A nanobody against a Pseudomonas cation transporter

The target is a Pseudomonas cation transporter, possibly just one domain of it: MRLHELPLAVQAGQVKSLELISLEGGTYILTAVTAGNPLSVKDDNGVVLRLRSVEHARDLLQGVPELPFQLVHAEAHDQMCGMPPAASEPLRVPIAMRSAW

The starting binder is a 124-residue nanobody: QVQLVESVGGLVQPGDSLRLSCAASGPDTSLYNYAWFRQVPGKEREFVSHINVFLQTTYADSVEGRFTISRDSAKRTVYLQMNTLAPEDTAAYYCAAKLRYSRRPGDPSEYESWGQGTLVTVSS

Co-folded model of the target and the binder:
């Protein structure tokens, strides 16, 4: 999903929530959770956006209608994929989509 | 910070069209919001147009319907198409950029990067 498509997709109810996935090296990617497969948010060139911080993501998302927003660690997600199903659930932390200030 | 360079402006006649371009360089140019401002000597910079990362546009009343802002992320370029030019459009035109979401796109203090400006003259 391209970034410029995101506000309308949210307004139309096509996006249920957003996930901010923390990667090694201190970068983040944004994923739109839909009725179908999750979609990475991309720039207009089709390249997956890489964000600098949670605050950078919140600032960018001020142009998007508010919806459920979660922080996900890639290592927790990788542990779920690389471990027996009984080991652990992926850690998803609800976070505010808007900065308090 | 992004760096901004406007195209060469021009001398045109009333009713003519002119397209300005603004080349952006540096990191994350696709995540910036861009604007055009103009300034007549001795006056404050006047807001002309703004385009955000969602391709939503805003225009000053004086140019709406005549001017069109657009962006091409692949070319890292912002355009201002100016149609039906009039003598009152004579000014130095500046490209501006900000990384933060634009709540007040017409406020020049919100912009962190500026071009050097390019002169557009519409002779009577």

The target site combines helical residues (Leu3, His4, Pro7, His56 and Asp59 through Gly63) with loop residues (Asp43 through Asn45, Leu49 through Arg52, and Val64). The binder meets it with its three variable loops, CDR1 to CDR3, and framework residues Ser73 and Ala74. Numbering is sequential along each chain, not by an antibody scheme.

Every structure and binding verdict here comes from computation rather than experiment. Each mutation is in the binder, and each mutant is compared with the parent, the best design up to that point.

What does p.Phe54Tyr/p.Tyr101Arg do? In CDR2, Phe54 rests against target Leu3, His4, Pro7, Gly63 and Val64. In CDR3, Tyr101 lies on target Asp59, Gln62 and Gly63, with a backbone hydrogen bond to Asp59. The mutant is expected to be a much weaker binder and has no reliable pose. Trading the flat ring at 101 for a flexible, charged chain may hurt, but the pair cannot be separated.

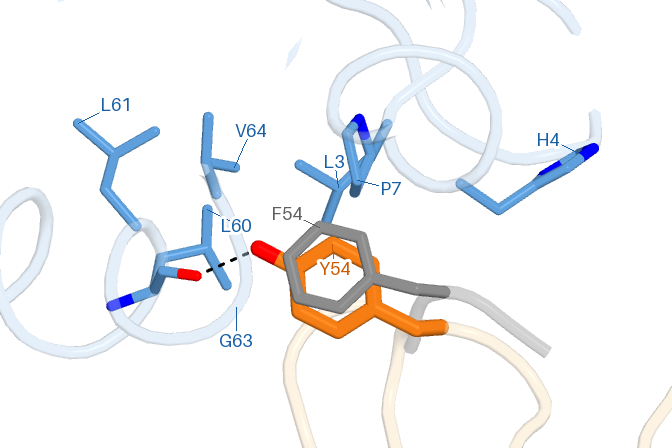
Close-up of p.Phe54Tyr, with the old side chain gray, the new one orange, and target residues including Leu3, His4 and Leu60 blue. Each close-up shows one of several predicted models, with close polar atoms joined by dashes; some don't hold up in repeat predictions, and the text doesn't count them.

How does p.Arg100Gly fare, given that Arg100 in CDR3 forms a salt bridge with target Asp59? It is predicted to destabilize the complex greatly, leaving the binder's placement uncertain. Glycine has no side chain to reach the helix and probably loosens the loop.

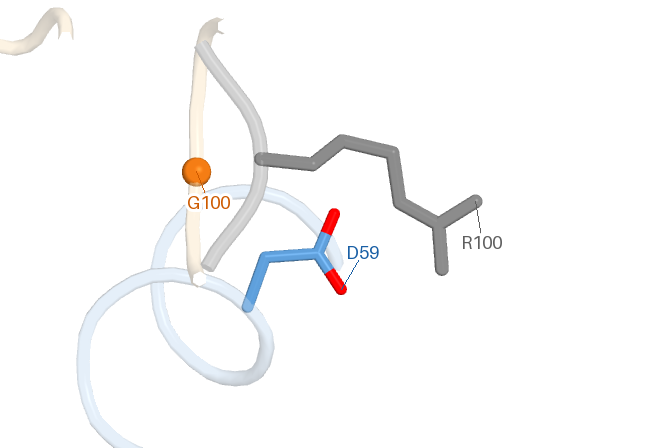
The p.Arg100Gly mutation beside target Asp59.

What about p.Leu55Asn, where the CDR2 leucine leans on target His4? The predicted effect is strongly negative, and no dependable pose emerges. A polar amide is likely a poor substitute for leucine's hydrocarbon against the histidine ring.

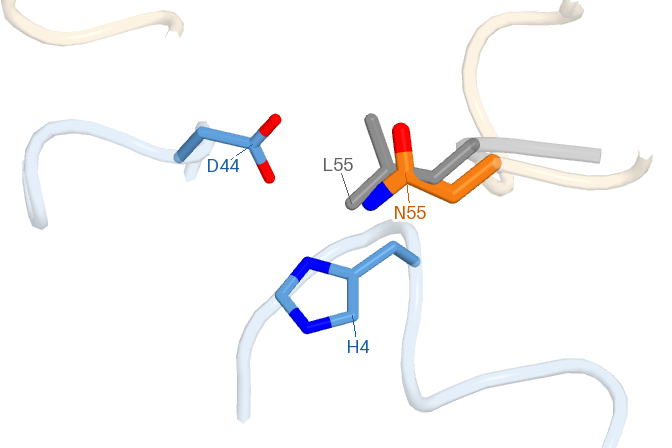
The p.Leu55Asn mutation with target His4 and Asp44.

What happens with p.Phe54Tyr/p.Arg100Tyr, which alters the ring beside target Leu3, His4 and Pro7 and replaces the salt bridge to target Asp59? This mutant is expected to enhance affinity and becomes the parent. Tyr54 keeps the old contacts and adds a hydrogen bond to the backbone of target Leu60. Tyr100 lies against target Leu51, His56, Asp59 and Leu60 and hydrogen-bonds to His56, while binder Tyr101 loses its backbone bond to Asp59. Broader packing plausibly outweighs the lost bonds, though neither mutation can take the credit alone.

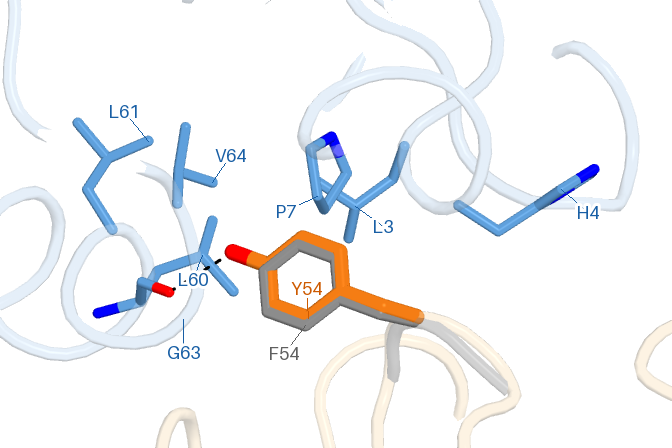
The p.Phe54Tyr mutation among target Leu3, His4, Pro7, Leu60 and Val64.

What follows from p.Leu31Lys, at a CDR1 leucine that touches target Leu49? The mutant is far less likely to bind, by the model, and cannot be placed with confidence. Lysine probably spoils a hydrophobic contact by bringing a charge to it.

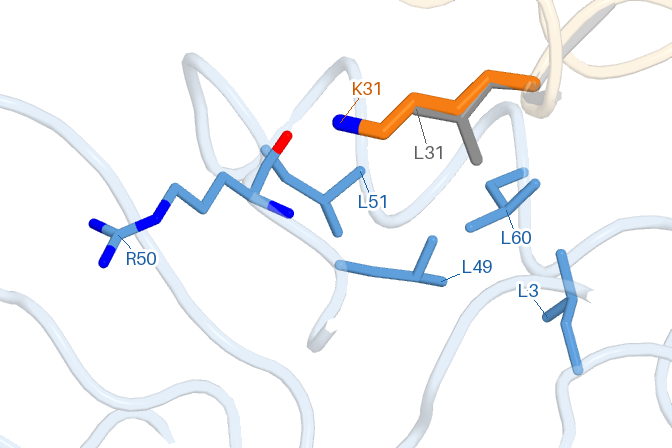
The p.Leu31Lys mutation, overlaid on the parent's pose, near target Leu3, Leu49 and Leu60.

How does the complex respond to p.Arg103Asn? This CDR3 arginine began with a hydrogen bond to target Gln62 but only grazes it in the parent. The mutation is expected to reduce affinity sharply, with no trustworthy pose. So faint a contact does not explain the loss; arginine may help shape the loop.

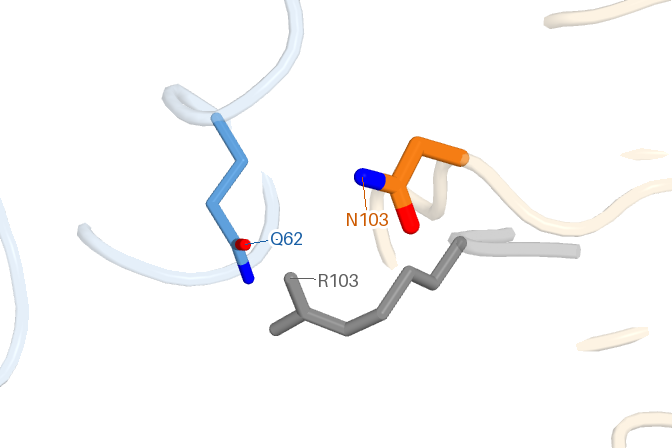
The p.Arg103Asn mutation, overlaid on the parent's pose, beside target Gln62.

What does p.Leu55Thr do at the CDR2 contact with target His4? A much weaker binder is expected. Yet Thr55 still touches His4, and binder Val53 gains a contact with target Leu60, so the contacts do not account for the result. As with asparagine, a more polar side chain may cover the histidine less well.

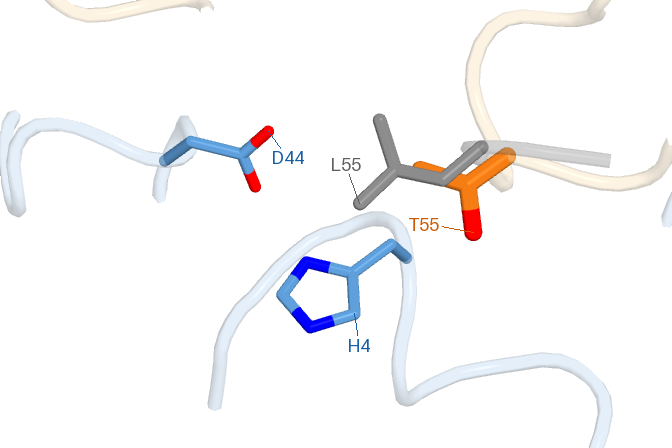
The p.Leu55Thr mutation with target His4 and Asp44.

And p.Ser30Thr, where the CDR1 serine sits against target Asp43? It is predicted to stabilize the complex, and the mutant becomes the parent, carrying Thr30, Tyr54 and Tyr100. Thr30 touches the same aspartate, so no new partner explains the gain. Its extra methyl group may tighten the fit or steady the loop.

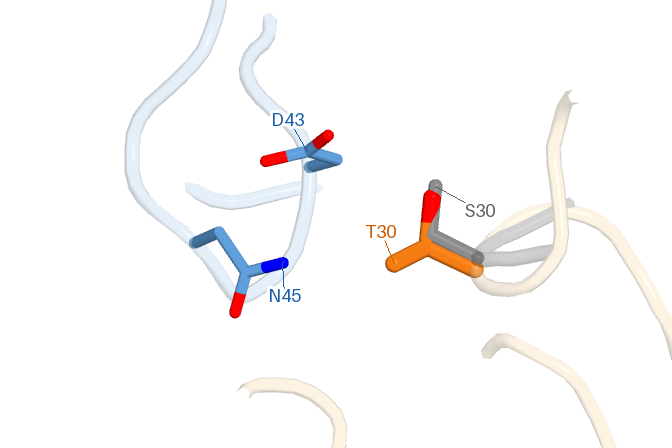
The p.Ser30Thr mutation near target Asp43 and Asn45.

What comes of p.Asp28Ser/p.Tyr54Trp? Asp28 in CDR1 forms a salt bridge with target Arg52, and Tyr54 nestles among target Leu3, His4, Pro7, Gly63 and Val64. The predicted effect is heavily negative, and the pose is unresolved. Tryptophan may be too bulky for that space, although serine also gives up the charge pair.

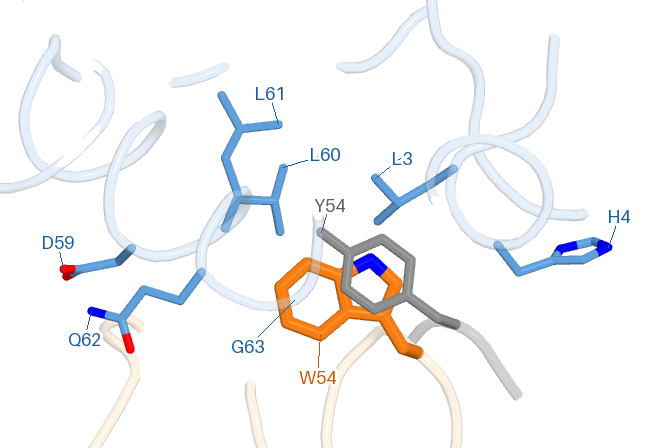
The p.Tyr54Trp mutation near target Leu3, His4, Leu60 and Gly63.

How does p.Asp28Leu/p.Tyr101Ser turn out, replacing the partner of target Arg52 and the ring that covers target Gln62 and Gly63? By the model, binding becomes far less likely, with no settled pose. Leucine offers arginine no polar partner, and serine covers little of the helix; either could be responsible.

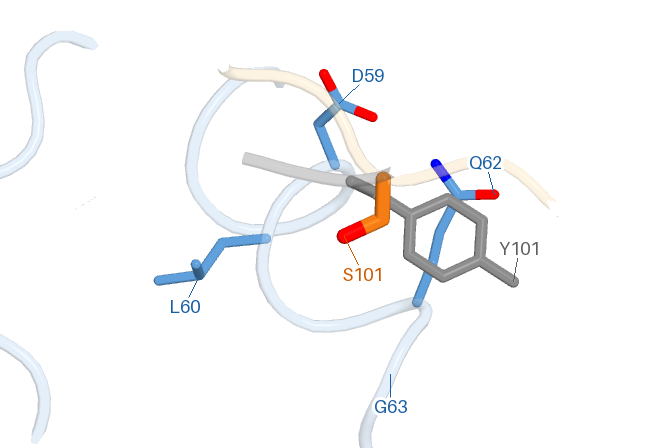
The p.Tyr101Ser mutation, overlaid on the parent's pose, near target Asp59, Gln62 and Gly63.

What is the effect of p.Tyr54Trp/p.Tyr100Val? Tyr54 hydrogen-bonds to the backbone of target Leu60, while Tyr100 bonds to target His56 and lies along Asp59 and Leu60. The pair is predicted to destabilize the complex severely, and no credible pose results. Tryptophan may crowd its site and valine may fall short of the helix, but their shares are unknown.

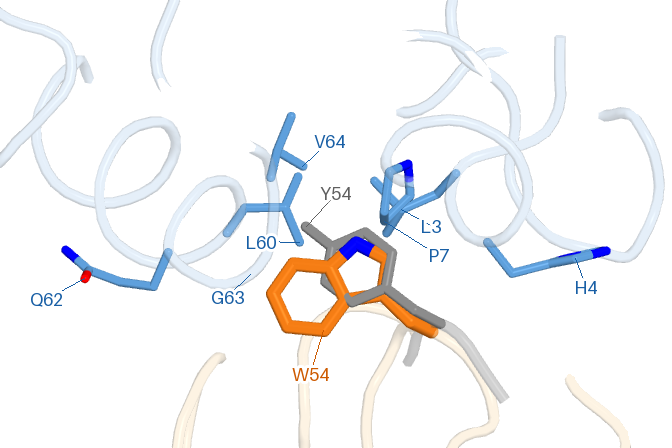
The p.Tyr54Trp mutation among target Leu3, His4, Pro7, Leu60 and Val64.

Where does p.Asp28Tyr/p.Leu55Ala lead, changing the residues that meet target Arg52 and His4? It is expected to reduce affinity greatly, and the binder's position is unclear. The two earlier replacements of Leu55 make alanine a plausible cause, though the bulk of Tyr28 may contribute.

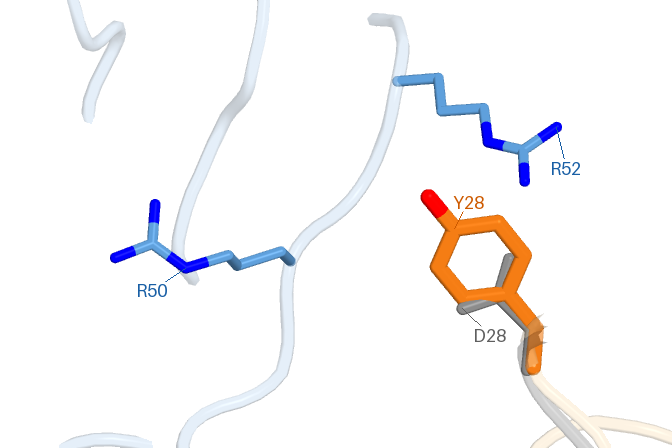
The p.Asp28Tyr mutation, overlaid on the parent's pose, near target Arg50 and Arg52.

What about p.Asp28Tyr/p.Tyr54Leu, at the salt bridge to target Arg52 and the ring beside target Leu3, His4 and Pro7? This is expected to be a far weaker binder, again without a reliable pose. Leucine is hydrophobic but may lack the flat face this patch needs. Tyr28 could also be at fault.

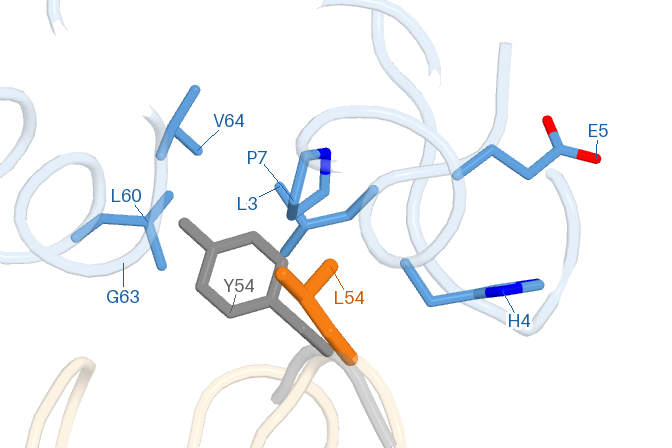
The p.Tyr54Leu mutation, overlaid on the parent's pose, among target Leu3, His4, Pro7 and Val64.

What happens when p.Tyr100Arg restores the original residue in place of the ring against target His56, Asp59 and Leu60? The predicted effect is negative. Arg100 only brushes Asp59. Binder Tyr101 regains its packing and backbone bond with that aspartate, but binder Tyr54 loses touch with target His4. This single change supports a contribution from Tyr100 itself, probably through its broad packing and its bond to His56.

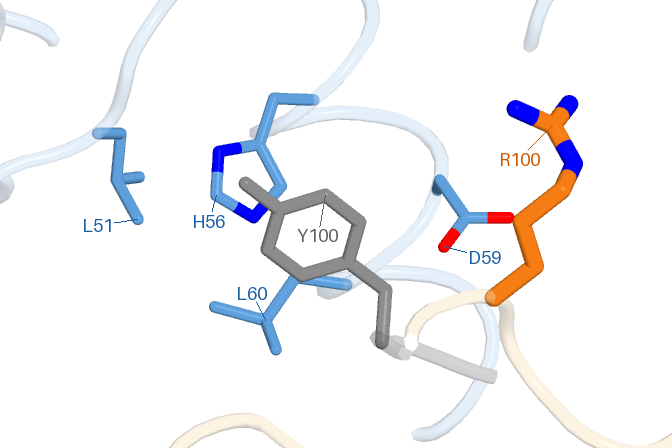
The p.Tyr100Arg mutation with target Leu51, His56, Asp59 and Leu60.

How does p.Asp28Asn/p.Tyr54Phe compare, removing the charge that pairs with target Arg52 and the hydroxyl that bonds to target Leu60? Predicted affinity is essentially unchanged, and the parent stays. Asn28 makes no lasting target contact, while Phe54 keeps all the ring's packing. Unless the two effects cancel, neither the salt bridge nor that hydrogen bond seems essential.

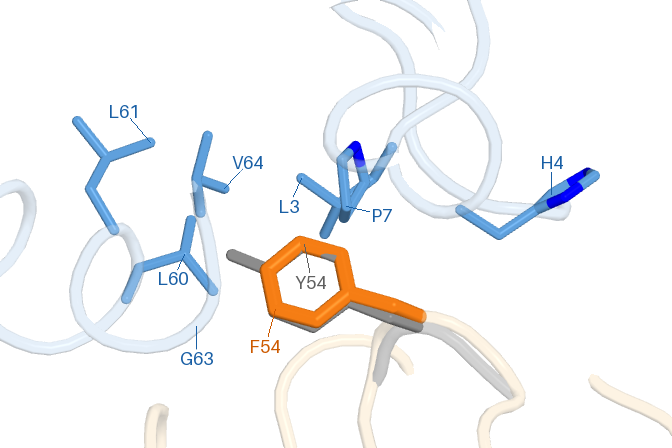
The p.Tyr54Phe mutation among target Leu3, His4, Pro7, Leu60 and Val64.

What does p.Val53Thr do, where the CDR2 valine touches target Leu3? The model finds this mutant much less likely to bind and gives it no firm pose. Threonine has nearly valine's shape, so the likely cost is a hydroxyl pressed against a hydrophobic surface.

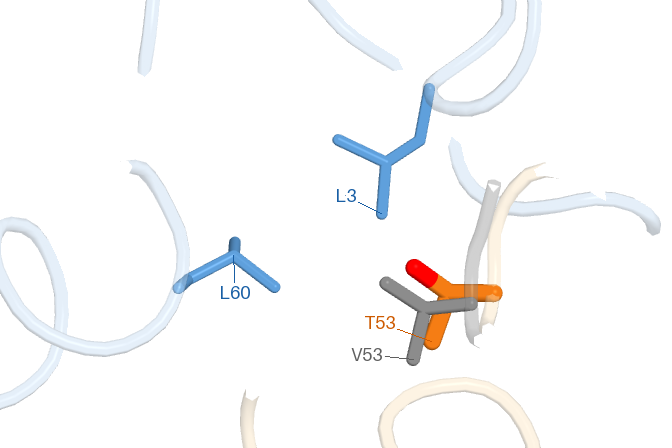
The p.Val53Thr mutation, overlaid on the parent's pose, near target Leu3 and Leu60.

The best design overall is p.Ser30Thr/p.Phe54Tyr/p.Arg100Tyr, which has a confidently modelled interface and is expected to be a much stronger binder than the starting nanobody: QVQLVESVGGLVQPGDSLRLSCAASGPDTTLYNYAWFRQVPGKEREFVSHINVYLQTTYADSVEGRFTISRDSAKRTVYLQMNTLAPEDTAAYYCAAKLYYSRRPGDPSEYESWGQGTLVTVSS

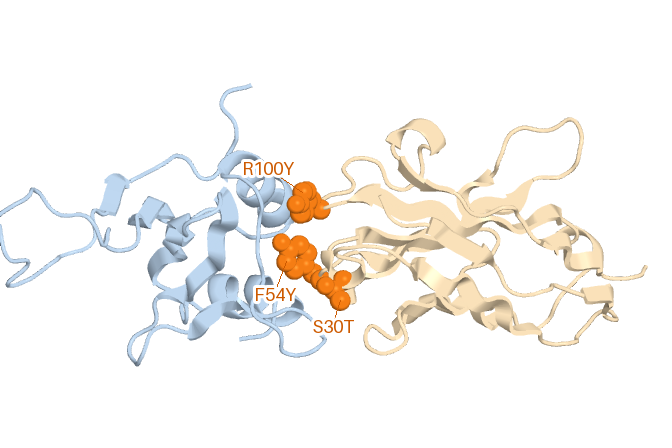
The whole final complex, with the target pale blue, the binder pale orange and the changed side chains as orange spheres.

What, then, does this target want from a binder? The predictions favor aromatic rings against its helices: tyrosine or phenylalanine at binder position 54, beside target Leu3, His4, Pro7, Gly63 and Val64, and tyrosine at 100, along target His56, Asp59 and Leu60. They favor hydrophobic Leu31, Val53 and Leu55 against target Leu49, Leu3 and His4 respectively, and Thr30 against target Asp43. Binder Arg103 is worth keeping despite its slight contact, as probably is Tyr101, which was only changed in pairs. Framework Ser73 and Ala74 hydrogen-bond to target Asp44 and Asn45 but were never varied, and the salt bridge from binder Asp28 appears dispensable.

The predictions argue against the polar or charged replacements tried at 31, 53 and 55, and against glycine or a return to arginine at 100. On the weaker evidence of paired mutations, they also disfavor tryptophan or leucine at 54, valine at 100, and bulky residues at 28.